The target is 50S ribosomal protein L29 from Acidobacteriota.

Target sequence: MAFMGGSAYAMANSLTDGYILPSPVNLKRLTTEELRELQFEVEKLLRDLRGIIPDQADSLALQKRNQRLMRLQQALSVIASFASLRARGRA

Starting minibinder sequence: HMTEEELEDDIEYAIQMIMMYVHALIRNAENPGTLSEREVRSHIRTVEKYIRKLKRLIKELKEVQQ

Here is the predicted structure of the unmutated complex.
């Protein structure tokens, strides 16, 4: 198992909080199955975060929410692109 | 025999692993109970493991660059 943090869930949370970057260095260590699992966890976190209505009077919470949304969207894009390129290399 | 690029990638990975586990320890200090006592010890051991690996990788990189 090559997940940073020991699970797809832990790795996805680390991506959300910006402790690790969605990059080839981190993704190349994952098998195709592990990439799918990571993608699923990132998609789930993104859906969950979008479903929470933030307190508009709490500017710090709004800022953190926006940062997390941006990180998840970027992570999902990079993971999907990496998985697609790898699948073509196997064909 | 690892290439310079492979060593640089492994160094980057080790640093990110250290950073990730250290941040988890910081979160636990700020919010007690986030990690169990066993999890805290395991995180510390993981950080120590990657620091040792990082030291070895840095030495190996210097040798390849000469």
């Amino acid at each position: 198992m090559a997940f940073m943090g020991g699970s797809a869930y832990a790795m996805a949370n680390s991506l959300t909080d910006g402790y690790i970057l969605p990059s080839p260095v981190n993704l190349k260590r994952l098998t195709t199955e592990e990439l799918r699992e990571l993608q699923f966890e990132v998609e789930k976190l993104l859906r969950d975060l979008r479903g929470i209505i933030p307190d508009q009077a709490d500017s710090l919470a709004l800022q953190k929410r926006n940062q997390r949304l941006m990180r998840l969207q970027q992570a999902l894009s990079v993971i999907a692109s990496f998985a697609s390129l790898r699948a073509r290399g196997r064909a | 025999h690892m290439t310079e690029e492979e060593l640089e990638d492994d160094i980057e990975y080790a640093i990110q692993m250290i950073m990730m586990y250290v941040h988890a320890l910081i979160r636990n200090a700020e919010n007690p109970g986030t990690l169990s006592e066993r999890e805290v010890r395991s995180h510390i051991r993981t950080v120590e493991k990657y620091i040792r690996k990082l030291k070895r990788l840095i030495k190996e990189l210097k040798e390849v660059q000469q």

All structures and binding changes here are computed predictions, not measurements.

## Step 1: Q16→T

Problem: How should the binder's Q16→T variant rank against the starting design?

Solution: Far below it in predicted binding. Q16, on the binder's first helix, lies against target I20 and hydrogen-bonds to target N26 and the L21 backbone. With threonine, the model cannot place the binder reliably. The shorter side chain probably cannot reach those partners, and the starting design remains the current lead.

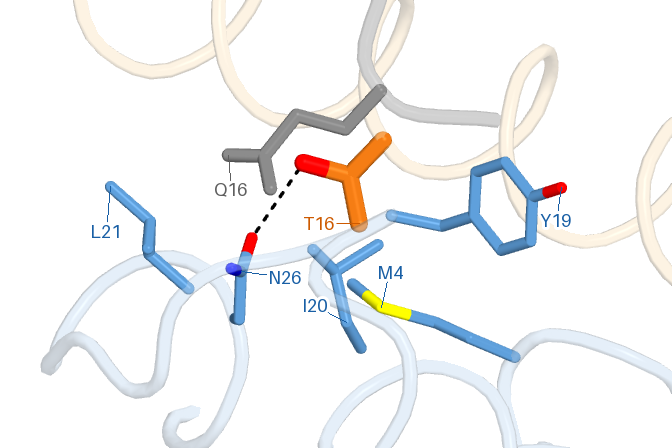
Binder Q16→T near target I20, L21 and N26, with the old side chain gray, the new one orange and target residues blue. These views use one predicted model apiece and draw its polar contacts as dashes; a bond that most other predictions lack is treated as absent in the text.

## Step 2: Y13→R

Problem: Does Y13→R undermine what the current lead does well?

Solution: Yes, predicted binding weakens, so Y13 stays. Its ring rests against target M4 and R29, whereas the arginine variant has no dependable bound position. Losing a flat surface and bringing positive charge near target R29 could both contribute.

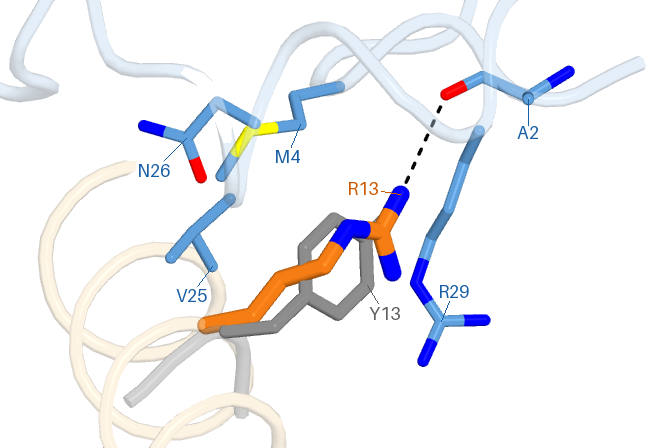
Binder Y13→R near target M4 and R29.

## Step 3: R27→H

Problem: Is complex formation favored or disfavored by R27→H?

Solution: Neither; the prediction is about the same, and R27 is kept. Arginine lies along target Y19 and hydrogen-bonds to it, while histidine makes no lasting contact. Those interactions apparently add little.

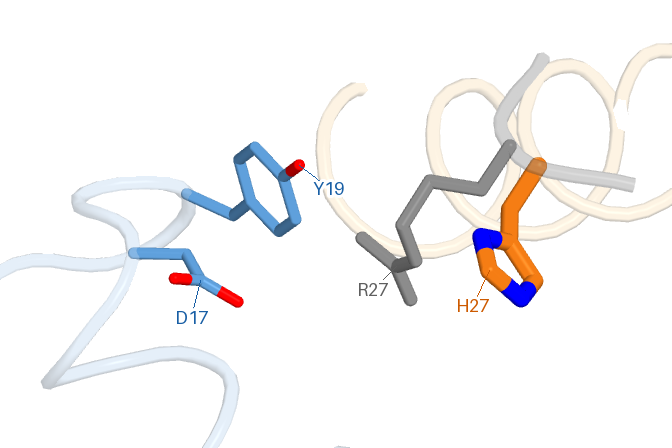
Binder R27→H near target D17 and Y19.

## Step 4: A24→R

Problem: Does A24→R disrupt association with the target?

Solution: No, the model expects it to promote association, and this variant becomes the current lead. Alanine has no regular target partner, and arginine only grazes target G5. Meanwhile, binder Q16 loses touch with target I20. These contacts do not explain the gain.

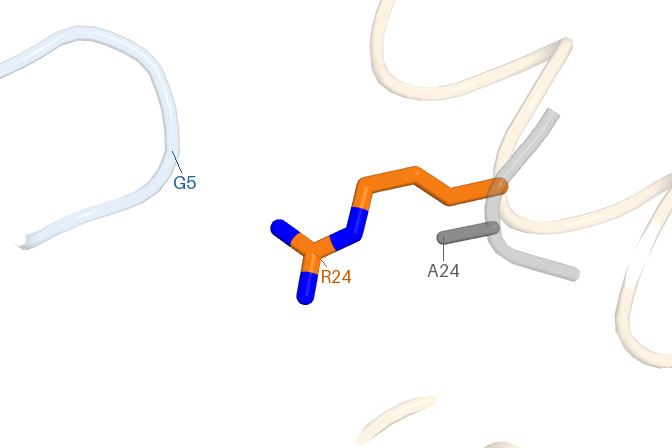
Binder A24→R near target G5.

## Step 5: Y13→F and Q16→G

Problem: Do Y13→F and Q16→G together reduce binding?

Solution: Yes, predicted binding drops sharply, and neither edit is kept. The binder's placement becomes uncertain. Phenylalanine retains the ring that meets target M4 and R29 but lacks the hydroxyl. Glycine removes the side chain that bonds to target L21 and N26, and it tends to destabilize helices. Step 1 makes the loss of glutamine a suspect, but the effects cannot be separated.

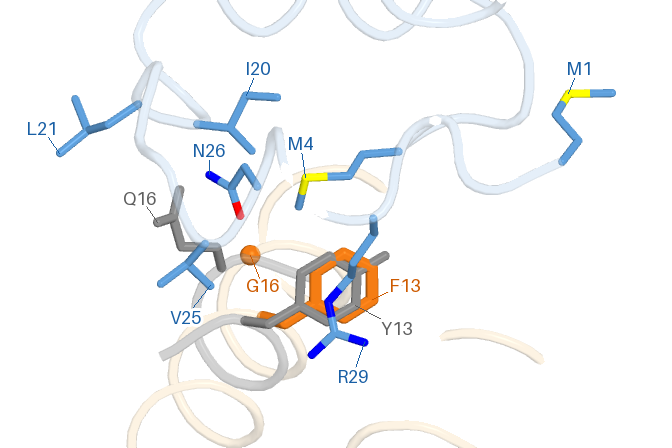
Binder Y13→F and Q16→G near target M4, L21, N26 and R29.

## Step 6: E12→K and R24→K

Problem: Where should a variant with E12→K and R24→K rank against the current lead?

Solution: Below it in predicted binding, so both edits are dropped. Binder E12 touches target V25, but K12 finds no stable partner. K24 skims target G5 much as arginine does. Binder Q16 regains target I20 and binder H23 gains a hydrogen bond to target Y19, yet these do not compensate. Either edit could be responsible.

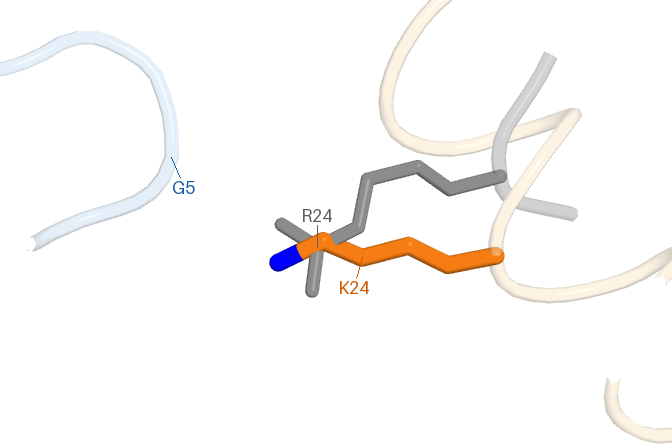
Binder R24→K near target G5.

## Step 7: M20→V and Y21→S

Problem: Do M20→V and Y21→S undermine the current lead's hold on the target?

Solution: No, they build on it with a large predicted gain, and the pair enters the current lead. Valine retains methionine's contacts with target M4, S14 and I20, though not G5. Serine gives up tyrosine's faint contact with target G5 and G6. Binder Q16 now nestles against target M4, I20 and N26, while losing its bond to the L21 backbone. Smaller side chains may let the helix settle better, but neither edit can be credited alone.

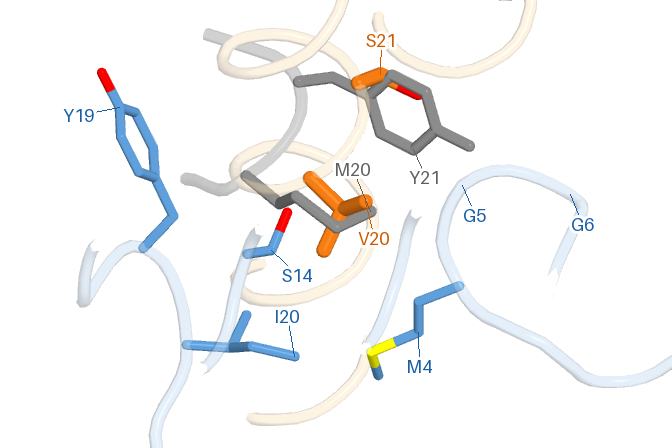
Binder M20→V and Y21→S near target M4, G5, G6, S14 and I20.

## Step 8: V20→W

Problem: Does V20→W favor or disfavor complex formation?

Solution: It is strongly disfavored in the prediction, so V20 stays. Valine fits among target M4, S14 and I20, while tryptophan leaves the model without a reliable complex. This space accepts flexible methionine and compact valine, but probably not a broad, rigid double ring.

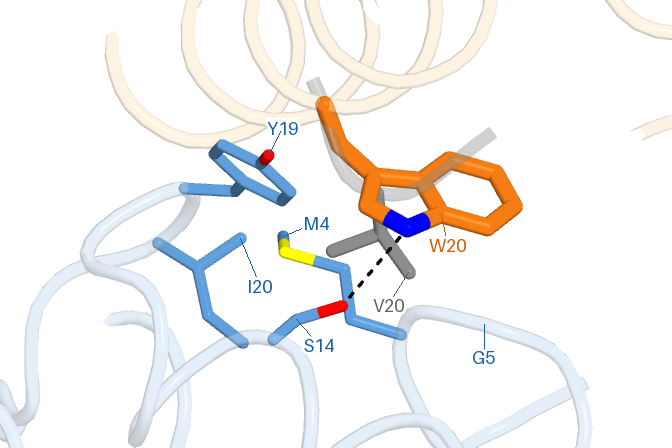
Binder V20→W near target M4, S14 and I20.

## Step 9: M17→N

Problem: Does M17→N disrupt the binder's association with the target?

Solution: No, predicted association improves, and N17 joins the current lead. Both side chains touch target M4. Elsewhere, binder Y13 gains contact with target N26, and binder V20 with target G5. Asparagine shows no new hydrogen bond to the target, so the benefit may come from a shorter side chain letting its neighbors fit more closely.

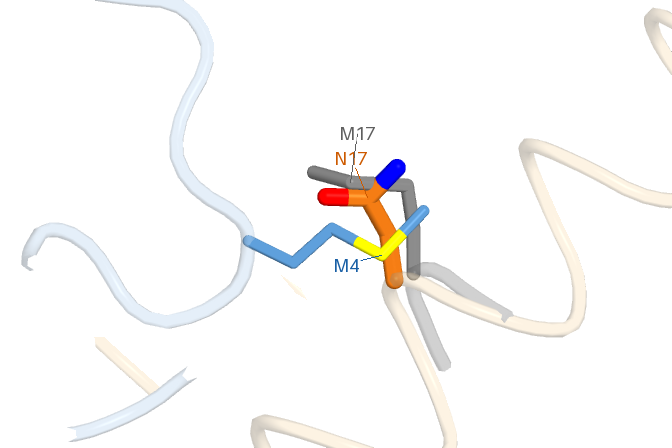
Binder M17→N near target M4.

## Step 10: R45→K

Problem: Does R45→K reduce binding?

Solution: No, predicted binding holds, and the current lead is unchanged. Position 45 is on the binder's second helix, where neither residue engages the target consistently. Preserving charge away from the interface would be expected to matter little.

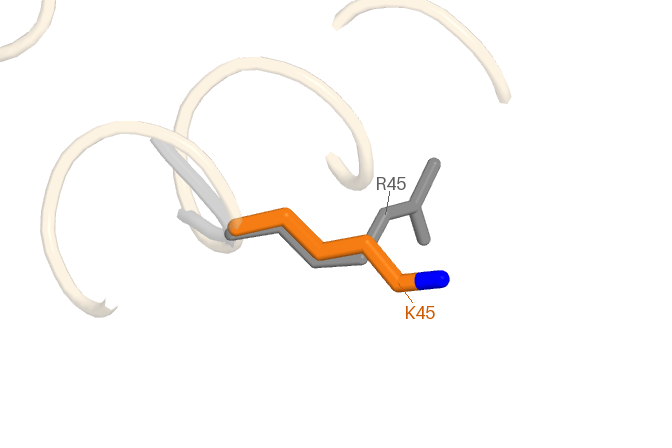
Binder R45→K, with no target residue close enough to be drawn.

## Step 11: Y13→W

Problem: How should Y13→W rank against the current lead?

Solution: Lower in predicted binding, so tyrosine is retained. Y13 now spans target M4, V25, N26 and R29. Tryptophan loses V25 while keeping the others, and binder V20 picks up target A10. As arginine also fares worse, the site seems to prefer tyrosine's particular shape over simply a large side chain.

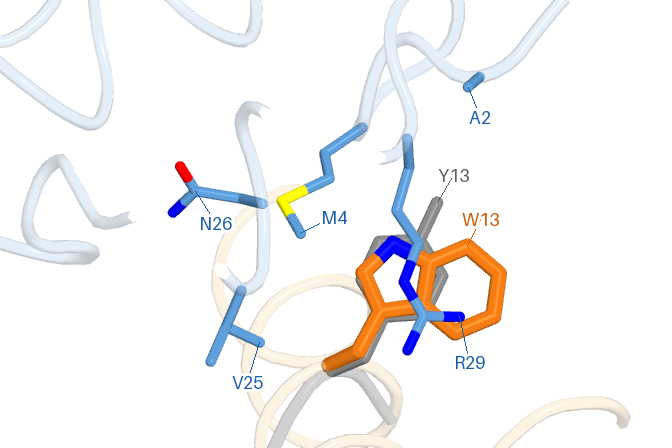
Binder Y13→W near target M4, V25, N26 and R29.

## Step 12: Q16→H

Problem: Does Q16→H undermine the current lead's interface?

Solution: Yes, computed binding weakens, and Q16 stays. Histidine preserves the contacts with target M4 and I20 and the hydrogen bond to target N26. Binder D9, E12 and V20 gain contacts with target V25, S23 and A10, respectively, but binder Y13 loses target N26. The contacts give no clear explanation, though a ring may fit less comfortably than glutamine's flexible amide.

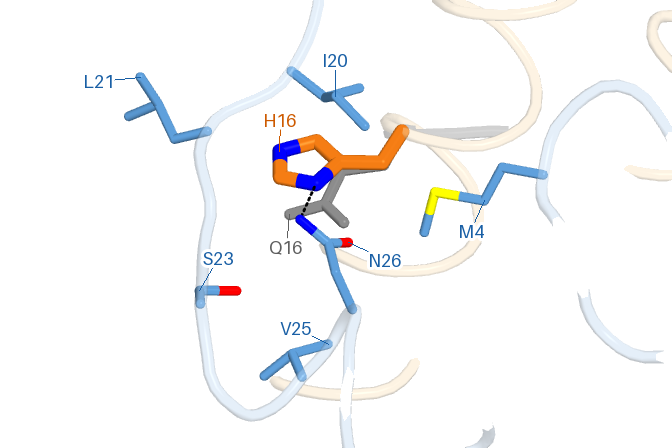
Binder Q16→H near target M4, I20 and N26.

## Step 13: E12→R

Problem: Is complex formation favored or disfavored by E12→R?

Solution: Neither, according to the model, and E12 remains. Both residues rest against target V25, plausibly through their carbon stems. Charge reversal is therefore tolerated here, so positive charge at this position is unlikely by itself to explain step 6.

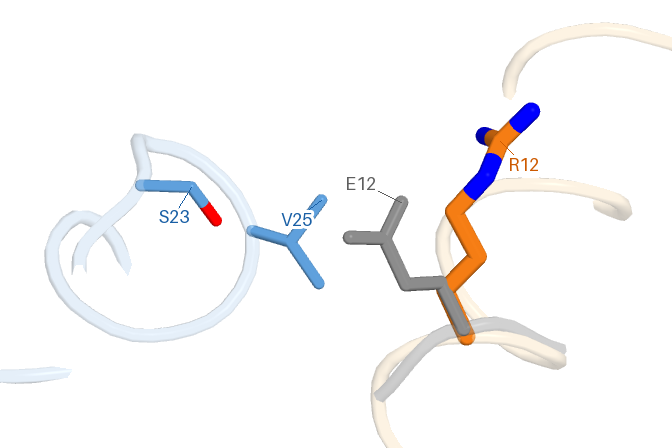
Binder E12→R near target S23 and V25.

## Step 14: V20→H

Problem: Does V20→H disrupt association?

Solution: Yes, predicted association is severely weakened, and valine is kept. Histidine still touches target M4 and I20 and forms a hydrogen bond to target S14, but loses target G5. Binder Q16, M19 and H23 also lose contact with target I20, Y19 and N13, respectively. As with tryptophan, a rigid ring seems to fit poorly, and the new bond does not make up for it.

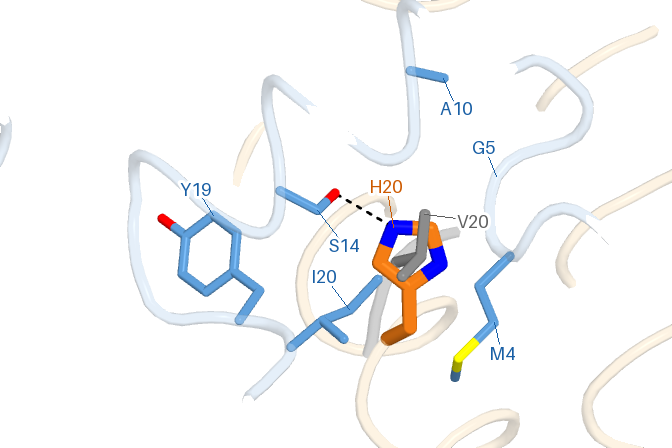
Binder V20→H near target M4, G5, S14 and I20.

## Step 15: D10→E and M19→L

Problem: Do D10→E and M19→L reduce binding?

Solution: No, computed binding stays about level, and neither edit is adopted. Glutamate preserves aspartate's salt bridge with target R29. Leucine only brushes target Y19, which methionine contacts more fully. Both edits conserve chemical character, although opposing effects could be hidden in the pair.

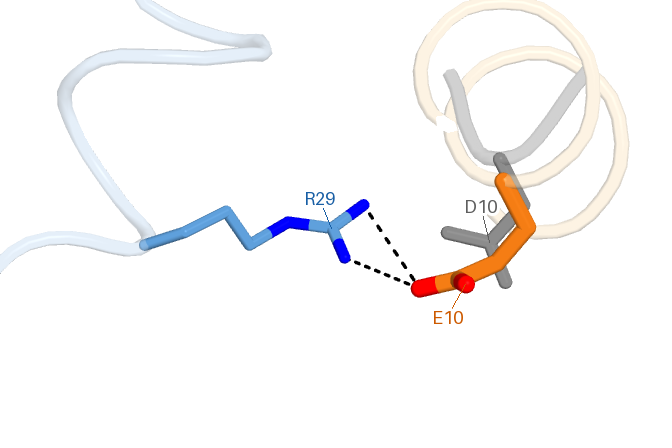
Binder D10→E near target R29.

## Step 16: R27→H

Problem: How should R27→H rank against the current lead, which has changed since step 3?

Solution: Roughly level in predicted binding, so R27 stays. Arginine now forms a salt bridge with target D17. Histidine makes no persistent target contact, while binder Y13 gains a hydrogen bond to the target A2 backbone. The salt bridge appears dispensable, though the new bond may offset its loss.

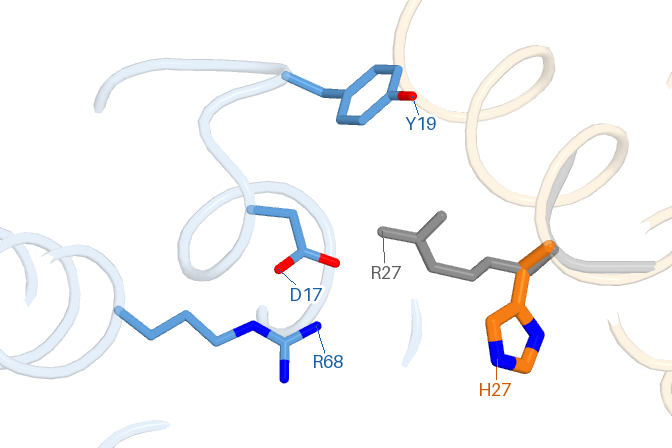
Binder R27→H near target D17 and Y19.

## What the target wants from a binder

The best design carries M17→N, M20→V, Y21→S and A24→R. It has a confidently modelled interface and is predicted to bind far better than the starting design.

Final sequence: HMTEEELEDDIEYAIQNIMVSVHRLIRNAENPGTLSEREVRSHIRTVEKYIRKLKRLIKELKEVQQ

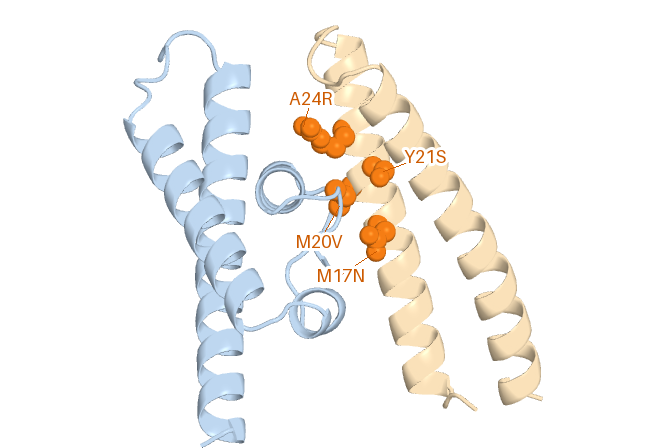
The whole final complex, with the target pale blue, the binder pale orange and side chains that differ from the start as orange spheres.

The predictions favor a helix anchored by binder positions 13, 16 and 20 around target M4. They favor tyrosine at 13, reaching target V25, N26 and R29, and glutamine at 16, touching target I20 and hydrogen-bonding to N26. At 20, they favor a compact nonpolar side chain, with valine tested alongside serine at 21. Asparagine at 17 and arginine at 24, which ends up against target A10, also help, for less certain reasons.

Around this core, binder D9 and D10 pair with target K28 and R29, binder H23 hydrogen-bonds to target S14 and D17, and binder M19 and I26 lie against target Y19. None of these residues is tested alone. Binder positions 12, 27 and 45 tolerate the single edits tried.

The predictions argue against rings at binder position 20, arginine or tryptophan at 13, and shortening Q16 or exchanging it for histidine. Preserving the fit of this core appears to matter more than adding a hydrogen bond.